# Shaping a nanobody to the surface of CusF

The target was CusF, a periplasmic copper-binding protein from *Leptothrix ochracea*, and the sequence used may represent one domain of it. The site lay across several strands and their neighboring loops, where methionines and other nonpolar side chains mingled with acidic and polar ones.

Target sequence: MLTPISPILRRALALTSLACTAFITLGTAVSAHAEPVKGEVIKVMASQQKLTLRHEAIPSLDMPPMTMNYRVAKPELLSSVKAGDKVIFEAEDRQGNFIVTQLKVQP

Starting binder, a 117-residue nanobody: EVQLVESGGGLVQPGGSLRLSCVGSGRLSNYVFMGWYRQAPGQEPEFLARINYDGSTTYADSVKGRFTISRDLAKSTVYLQMDYLKPEDTAVYYCNALPWGSPEEAWGQGTQVTVSS

Structure prediction before any mutation:
């Protein structure tokens, strides 16, 4: 079985607030889906552009607190972390692939 | 060890329907999510649908409205109902799942779906 599965990204999303008569005239509303999540790096798998994160819930991805392997959007994100680091990260569901898009070590 | 066994593939005419099944080892509550992917020759694998432990579902845009994921907890089975099939849907279809406590997804061996034009 081939892994990883890496369909190309699409950021999807628009959120309307109170005024439902919002004018969505451009149709290219760019919504950055970014919620910072606390976690801990368990393992770095740089050759696969992946890492293992133990993390708090990610409500936007319907994920409870758990540990999972994640691909990273850019390999550079992995160069600044190591196993044991406490991190704040952001992740997206890109066409069925969970991708870490931001990753920062917390002191 | 996790075992996922797909069934239900086969040959179908355009416009037809098929229902794929994926039987998981143990109870479905053992998994954070289960889902379906497909891969045609020379193509990257494509996500189709996922059903989470709480029953919520996610679909790829390419199949939304035509494919439906569901589950039967008593039979430890996840289904993919595929309607209005097109020749472009020809591929090997894979079930996958993420067990609780495992960082790595498990995969079935795949089942061939062929839609002849």
């Amino acid at each position: 079985m081939l892994t990883p599965i890496s369909p190309i990204l699409r950021r999807a999303l628009a959120l309307t607030s109170l005024a439902c008569t919002a004018f969505i005239t451009l149709g290219t509303a760019v919504s950055a889906h970014a919620e910072p999540v606390k976690g801990e790096v368990i393992k770095v798998m740089a050759s696969q552009q992946k890492l293992t994160l133990r993390h708090e819930a990610i409500p936007s991805l319907d994920m409870p607190p758990m540990t999972m392997n994640y691909r990273v959007a850019k390999p550079e994100l992995l160069s600044s972390v190591k196993a044991g680091d406490k991190v704040i990260f952001e992740a997206e569901d890109r066409q069925g692939n969970f991708i870490v898009t931001q990753l920062k070590v917390q002191p | 060890e996790v075992q996922l066994v797909e069934s239900g593939g086969g040959l179908v005419q355009p416009g037809g329907s098929l229902r794929l099944s994926c039987v998981g080892s143990g109870r479905l509550s053992n998994y954070v999510f289960m889902g379906w992917y497909r891969q045609a020759p020379g193509q990257e694998p494509e996500f189709l649908a996922r059903i989470n432990y709480d029953g919520s579902t996610t679909y790829a845009d390419s199949v939304k409205g035509r494919f439906t994921i569901s589950r039967d907890l008593a039979k430890s089975t996840v289904y993919l109902q595929m309607d209005y099939l097109k020749p472009e849907d020809t591929a090997v279809y894979y079930c996958n799942a993420l067990p609780w406590g495992s960082p790595e997804e498990a995969w079935g061996q795949g089942t061939q779906v062929t839609v002849s034009s």

Residues are numbered sequentially along each chain, without an antibody numbering scheme. Every structure and every verdict on binding below was predicted, and none was measured. Each trial was compared with the parent, meaning the best design up to that point.

## CDR1 and CDR2 over the target's loops

Trial 1 made the replacement V32F in CDR1 and scored level with the parent. Binder Val32 had rested against target Met66, and the larger phenylalanine reached Met63 as well. Aromatic rings generally sit well against methionine, but here the binder shifted. Its Tyr37 gained a hydrogen bond to target Asn97, while its Asn52 and Ser56 lost theirs to target Asp62 and its Tyr53 left target Pro64. Gains and losses may have canceled, and valine stayed.

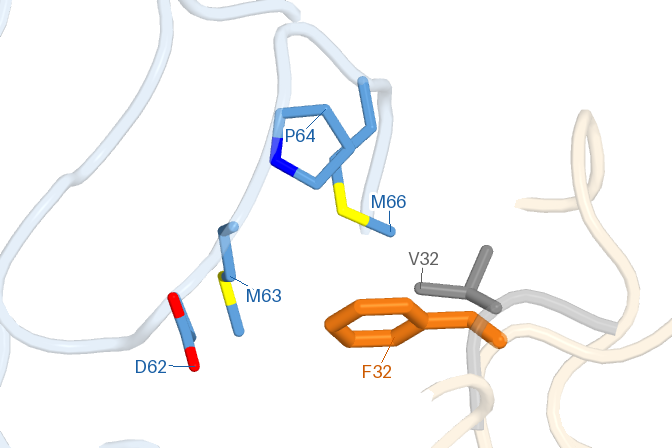
V32F near target Asp62, Met63, Pro64 and Met66, with the old side chain gray, the new one orange and target residues blue, as in all close-ups. Only one of the repeated predictions is pictured each time, with dashes for its possible hydrogen bonds; only those that persist from model to model count as bonds in the text.

Trial 2, Y53K in CDR2, was disfavored by the calculation. The tyrosine had lain against target Pro64, whereas lysine found no lasting partner. A flexible, charged chain was probably a poor substitute for a flat ring against proline, and tyrosine was retained.

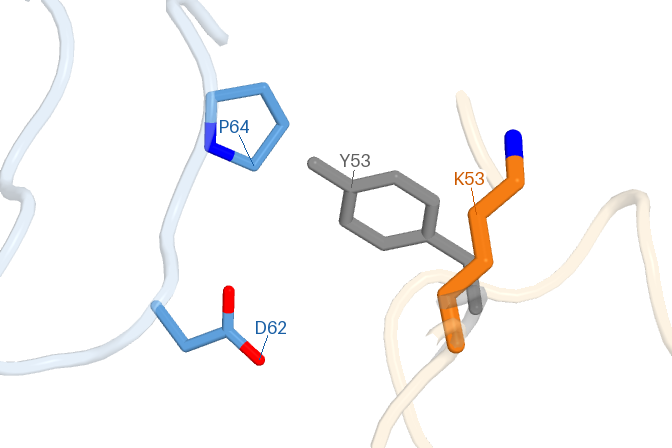
Y53K beside target Asp62 and Pro64.

Trial 3 combined N52Y+S56G in CDR2, and the prediction could not separate it from the parent. Both original side chains had hydrogen-bonded to target Asp62. Tyr52 instead leaned on that residue and bonded to the backbone of target Leu61, while Gly56 made no steady contact. Binder Leu98 also reached target Met66. The new contacts may have offset the lost ones, and neither replacement was kept.

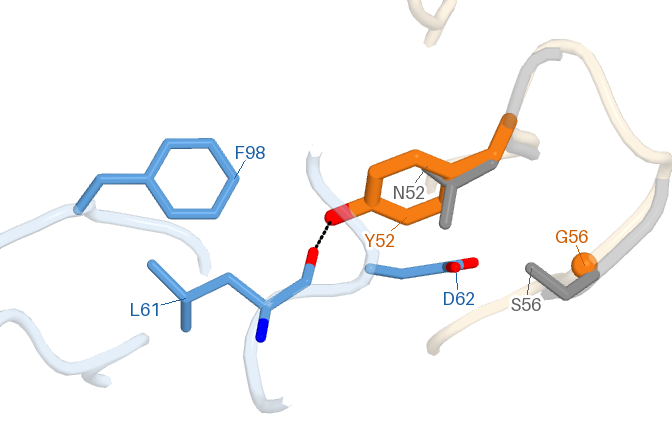
N52Y+S56G with target Leu61, Asp62 and Phe98.

Trial 4 paired R50T+L98F, in CDR2 and CDR3 respectively, and came out far behind in the prediction. Binder Arg50 had formed a salt bridge with target Asp93, hydrogen-bonded to the backbone of Gly96 and lain against Phe98. Binder Leu98 had touched target Met68. The variant could not be placed on the target with confidence. Threonine's lack of reach and charge was a plausible cause, but the added bulk at position 98 could also have contributed. The pair was discarded.

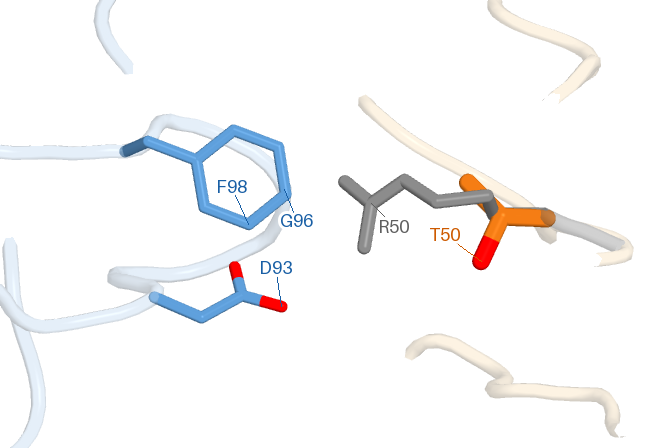
R50T near target Asp93, Gly96 and Phe98, with the variant laid onto the parent's pose.

With S56N in CDR2, trial 5 scored above the parent. Asparagine preserved the serine's hydrogen bond to target Asp62 and also nestled against that residue, while binder Asn52 gained a bond to its backbone. The longer amide apparently fitted this acidic spot more closely. This variant became the parent.

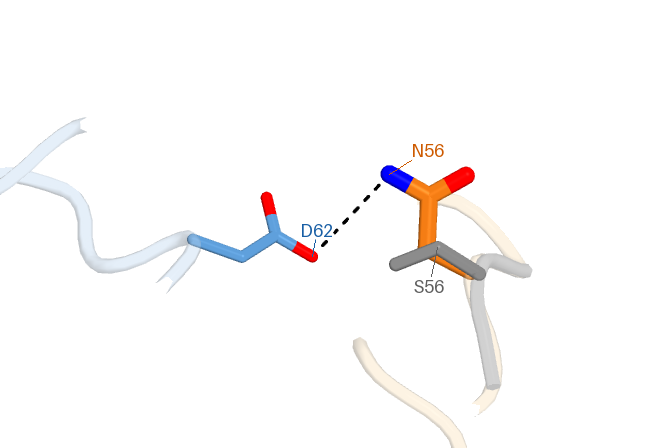
S56N beside target Asp62.

Trial 6, Y53G in CDR2, scored below the new parent. Removing the side chain removed the contact with target Pro64, and the binder moved. Since both lysine and glycine had lost this contact, the tyrosine ring seemed to be what held it, and Tyr53 remained.

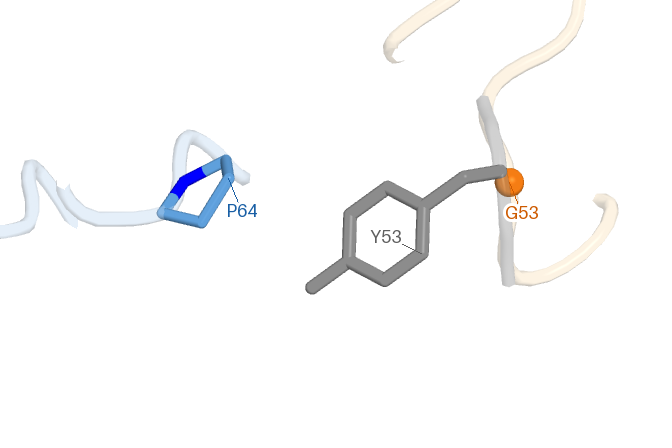
Y53G beside target Pro64.

Trial 7 introduced D54L in CDR2 and was favored by the calculation. Binder Asp54 had placed a negative charge close to target Asp62. Leucine only grazed that residue, and binder Asn52 lost its bond to the Asp62 backbone, so relief of charge repulsion was a likelier explanation than new packing. Leu54 was carried forward.

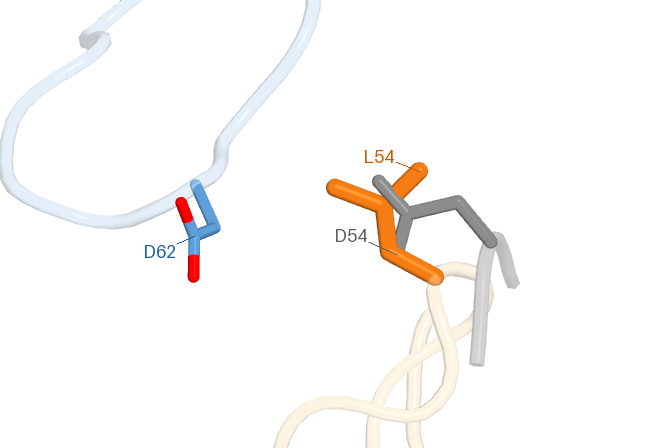
D54L beside target Asp62.

## CDR3 and CDR1 along the methionine-rich stretch

In trial 8, W100F in CDR3 left the predicted standing essentially unchanged. Tryptophan had rested on target Pro64, which the smaller phenylalanine only skimmed, while binder Pro103 picked up a contact with target Thr67. Either aromatic residue appeared acceptable, and the parent kept tryptophan.

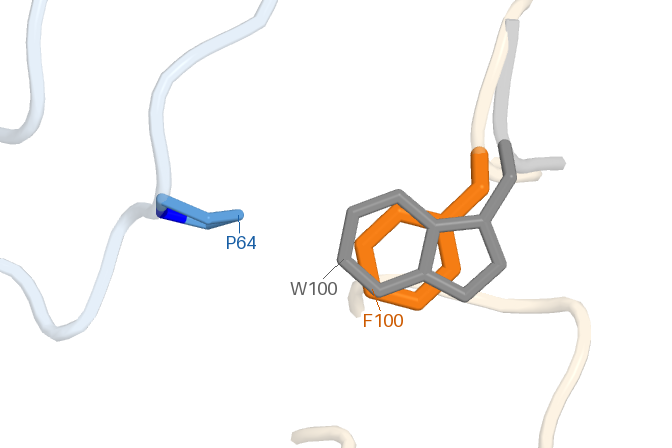
W100F beside target Pro64.

Trial 9, E104F in CDR3, came out behind in the prediction. In this parent the glutamate only brushed target Asn69, and phenylalanine did no more. The neighboring binder Pro103, however, lost its backbone-to-backbone hydrogen bond with Asn69. The bulky ring may have disturbed the loop's alignment with the target strand, and it was not adopted.

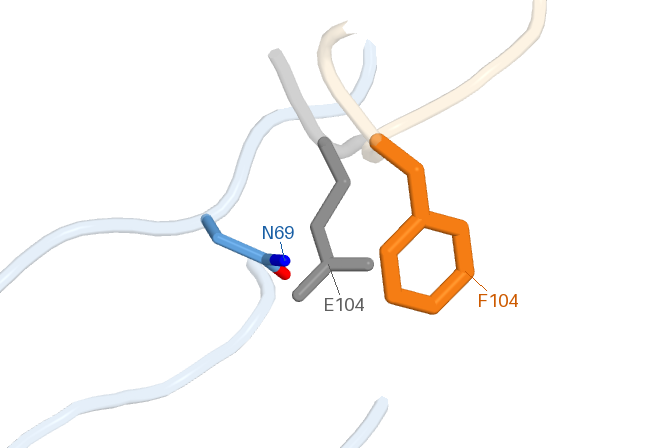
E104F beside target Asn69.

Trial 10 repeated V32F in CDR1 and scored above the parent. Where valine had touched only target Met66, the ring lay against Met63, Met66 and Phe98. Binder Tyr53 gained a hydrogen bond to the backbone of target Asp62, and binder Asp61 bonded to target Gln95, although binder Tyr37 lost its bond to the Gly96 backbone.

This replacement had made no clear difference in trial 1. The parent now carried Asn56 and Leu54, which may have let the ring settle without sacrificing the CDR2 contacts. The value of a side chain evidently depended on its surroundings, and Phe32 joined the parent.

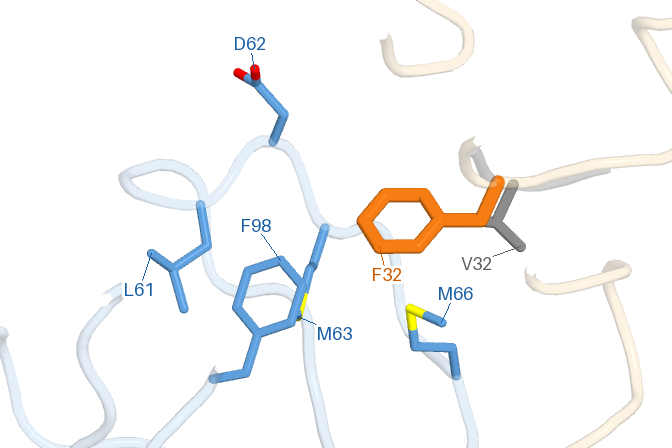
V32F among target Leu61, Asp62, Met63, Met66 and Phe98.

Trial 11 brought together G101S+E105Q in CDR3 and came out ahead in the prediction. Neither position contacted the target steadily, before or after. Between them, binder Pro103 gained contacts with target Thr52 and Asn69, while elsewhere binder Asp61 lost its bonds to target Gln95. Replacing a flexible glycine and removing a charge might have changed how the loop sat, but the effect was indirect and could not be assigned to either replacement. Both were carried forward.

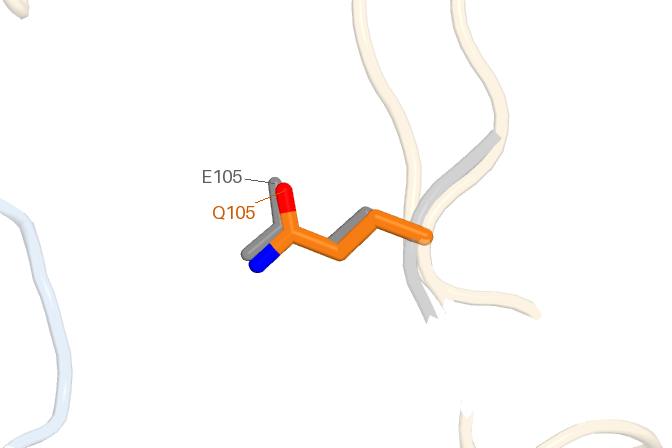
E105Q, with the old binder laid onto the new pose and no target residue close enough to draw.

Trial 12, F32L in CDR1, scored far below the parent. Phe32 by then touched target Asp62, Met63, Met66 and Phe98, and leucine, like the original valine, reached only Met66. Binder Tyr53 lost its bond to the Asp62 backbone and binder Trp100 left Met66, though binder Tyr37 regained its bond to the Gly96 backbone. Hydrophobicity alone seemed insufficient in this setting, where the ring's breadth probably supported neighboring contacts too. Phenylalanine stayed.

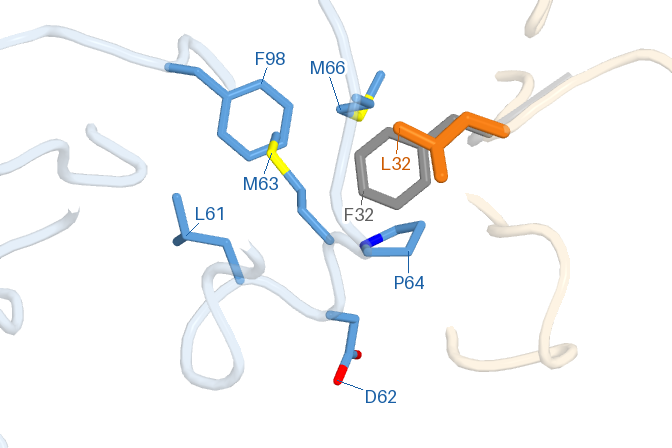
F32L among target Leu61, Asp62, Met63, Pro64, Met66 and Phe98.

## The two aspartates and the CDR3 rim

Trial 13 made R50Y+L54H in CDR2 and was disfavored by the calculation. Tyr50 hydrogen-bonded to target Asp93 and touched Gly96 and Phe98, but it lacked arginine's salt bridge and its bond to the Gly96 backbone. His54 kept leucine's contact with target Asp62 and added a hydrogen bond, and the binder shifted. Losing the charge pair may have outweighed the new bonds, although the two replacements were not separated. Neither was retained.

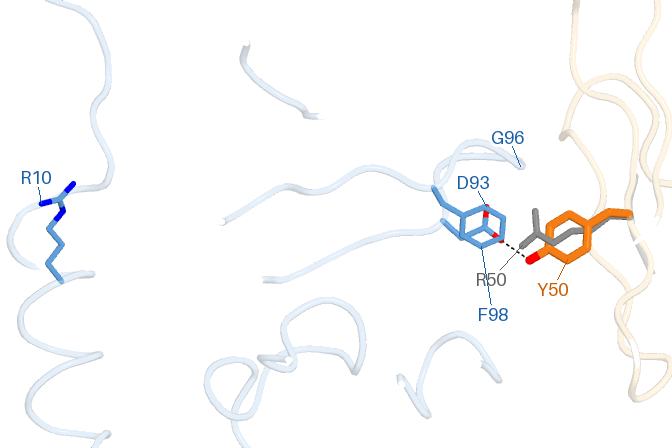
R50Y with target Arg10, Asp93, Gly96 and Phe98.

For trial 14, S102A in CDR3, the calculation showed no clear preference. Serine and alanine each made only glancing contact with target Thr67, suggesting that the hydroxyl contributed little. The parent was unchanged.

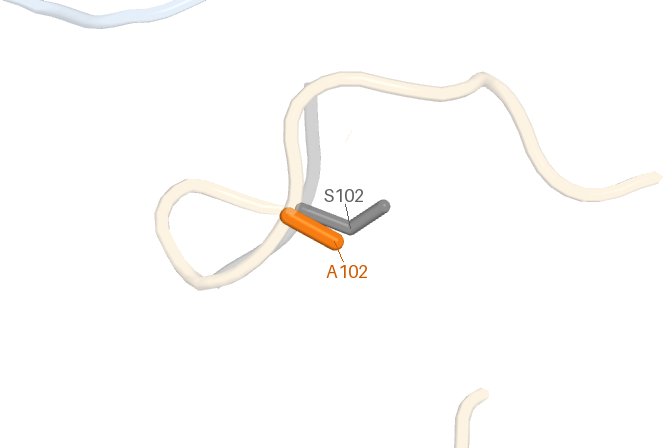
S102A, with no target residue close enough to draw.

Trial 15, T58K in CDR2, roughly tied with the parent in the prediction. Threonine had scarcely reached target Asp93, whereas lysine lay against it and formed a salt bridge. With binder Arg50 already paired to that aspartate, a further positive charge may have had little to add. Threonine was kept.

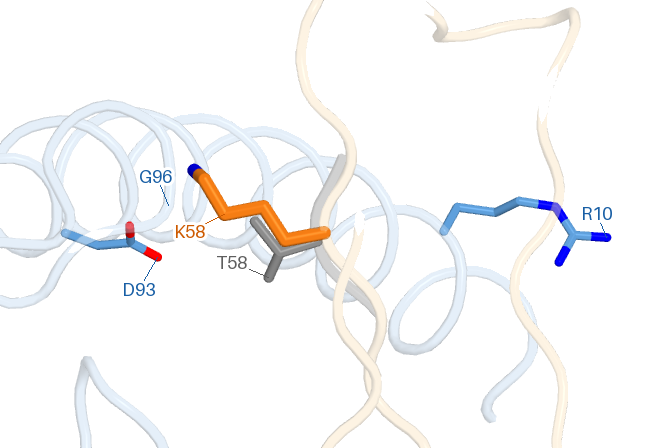
T58K with target Arg10, Asp93 and Gly96.

Trial 16, R50I in CDR2, was strongly disfavored by the calculation. Isoleucine only brushed target Gly96 and Phe98, and both the salt bridge to Asp93 and the backbone hydrogen bond disappeared. This single replacement isolated the importance of Arg50, which was retained. Together with the threonine and tyrosine variants, it suggested a need for both length and positive charge.

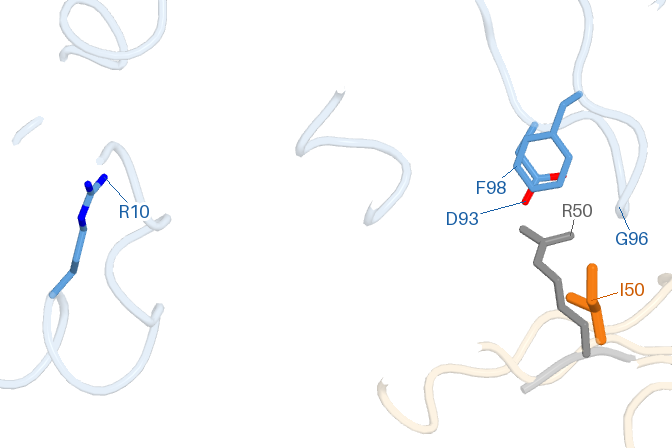
R50I with target Arg10, Asp93, Gly96 and Phe98.

## The assembled interface

The best design overall was that of trial 11, carrying V32F+D54L+S56N+G101S+E105Q. It scored far above the starting nanobody, and its interface was predicted with confidence.

Final binder sequence: EVQLVESGGGLVQPGGSLRLSCVGSGRLSNYFFMGWYRQAPGQEPEFLARINYLGNTTYADSVKGRFTISRDLAKSTVYLQMDYLKPEDTAVYYCNALPWSSPEQAWGQGTQVTVSS

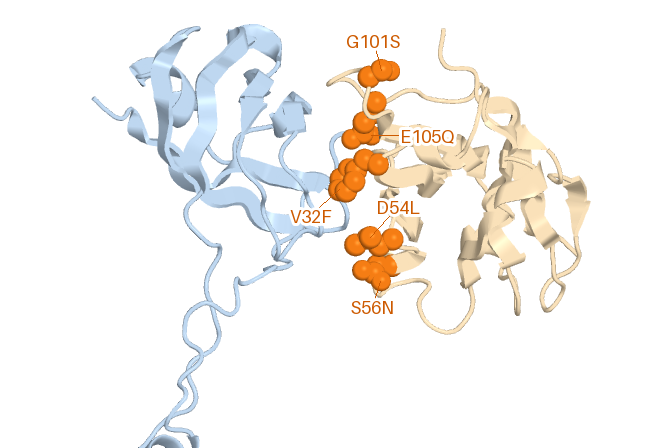
The whole final complex, with the target pale blue, the binder pale orange and side chains that differ from the start as orange spheres.

For this target, the predictions favored an arginine at binder position 50, spanning target Asp93, Gly96 and Phe98, and a phenylalanine at position 32, spread across target Met63, Met66 and Phe98. Around target Asp62 they favored uncharged partners, with asparagine at 56 and leucine at 54. Target Pro64 was best served by keeping tyrosine at 53, while either tryptophan or phenylalanine suited position 100.

In the modelled complex, binder Pro103 held a backbone hydrogen bond to target Asn69, and the favored Ser101 and Gln105 pair flanked it without steady target contacts of their own. Binder Phe33, Tyr37, Phe47 and Leu98 completed the interface, though none was varied alone.

The predictions argued against replacing Arg50, shrinking Phe32 to leucine, removing the ring at 53, placing a negative charge at 54, or putting phenylalanine at 104. An extra salt bridge to target Asp93 from position 58 brought no predicted benefit.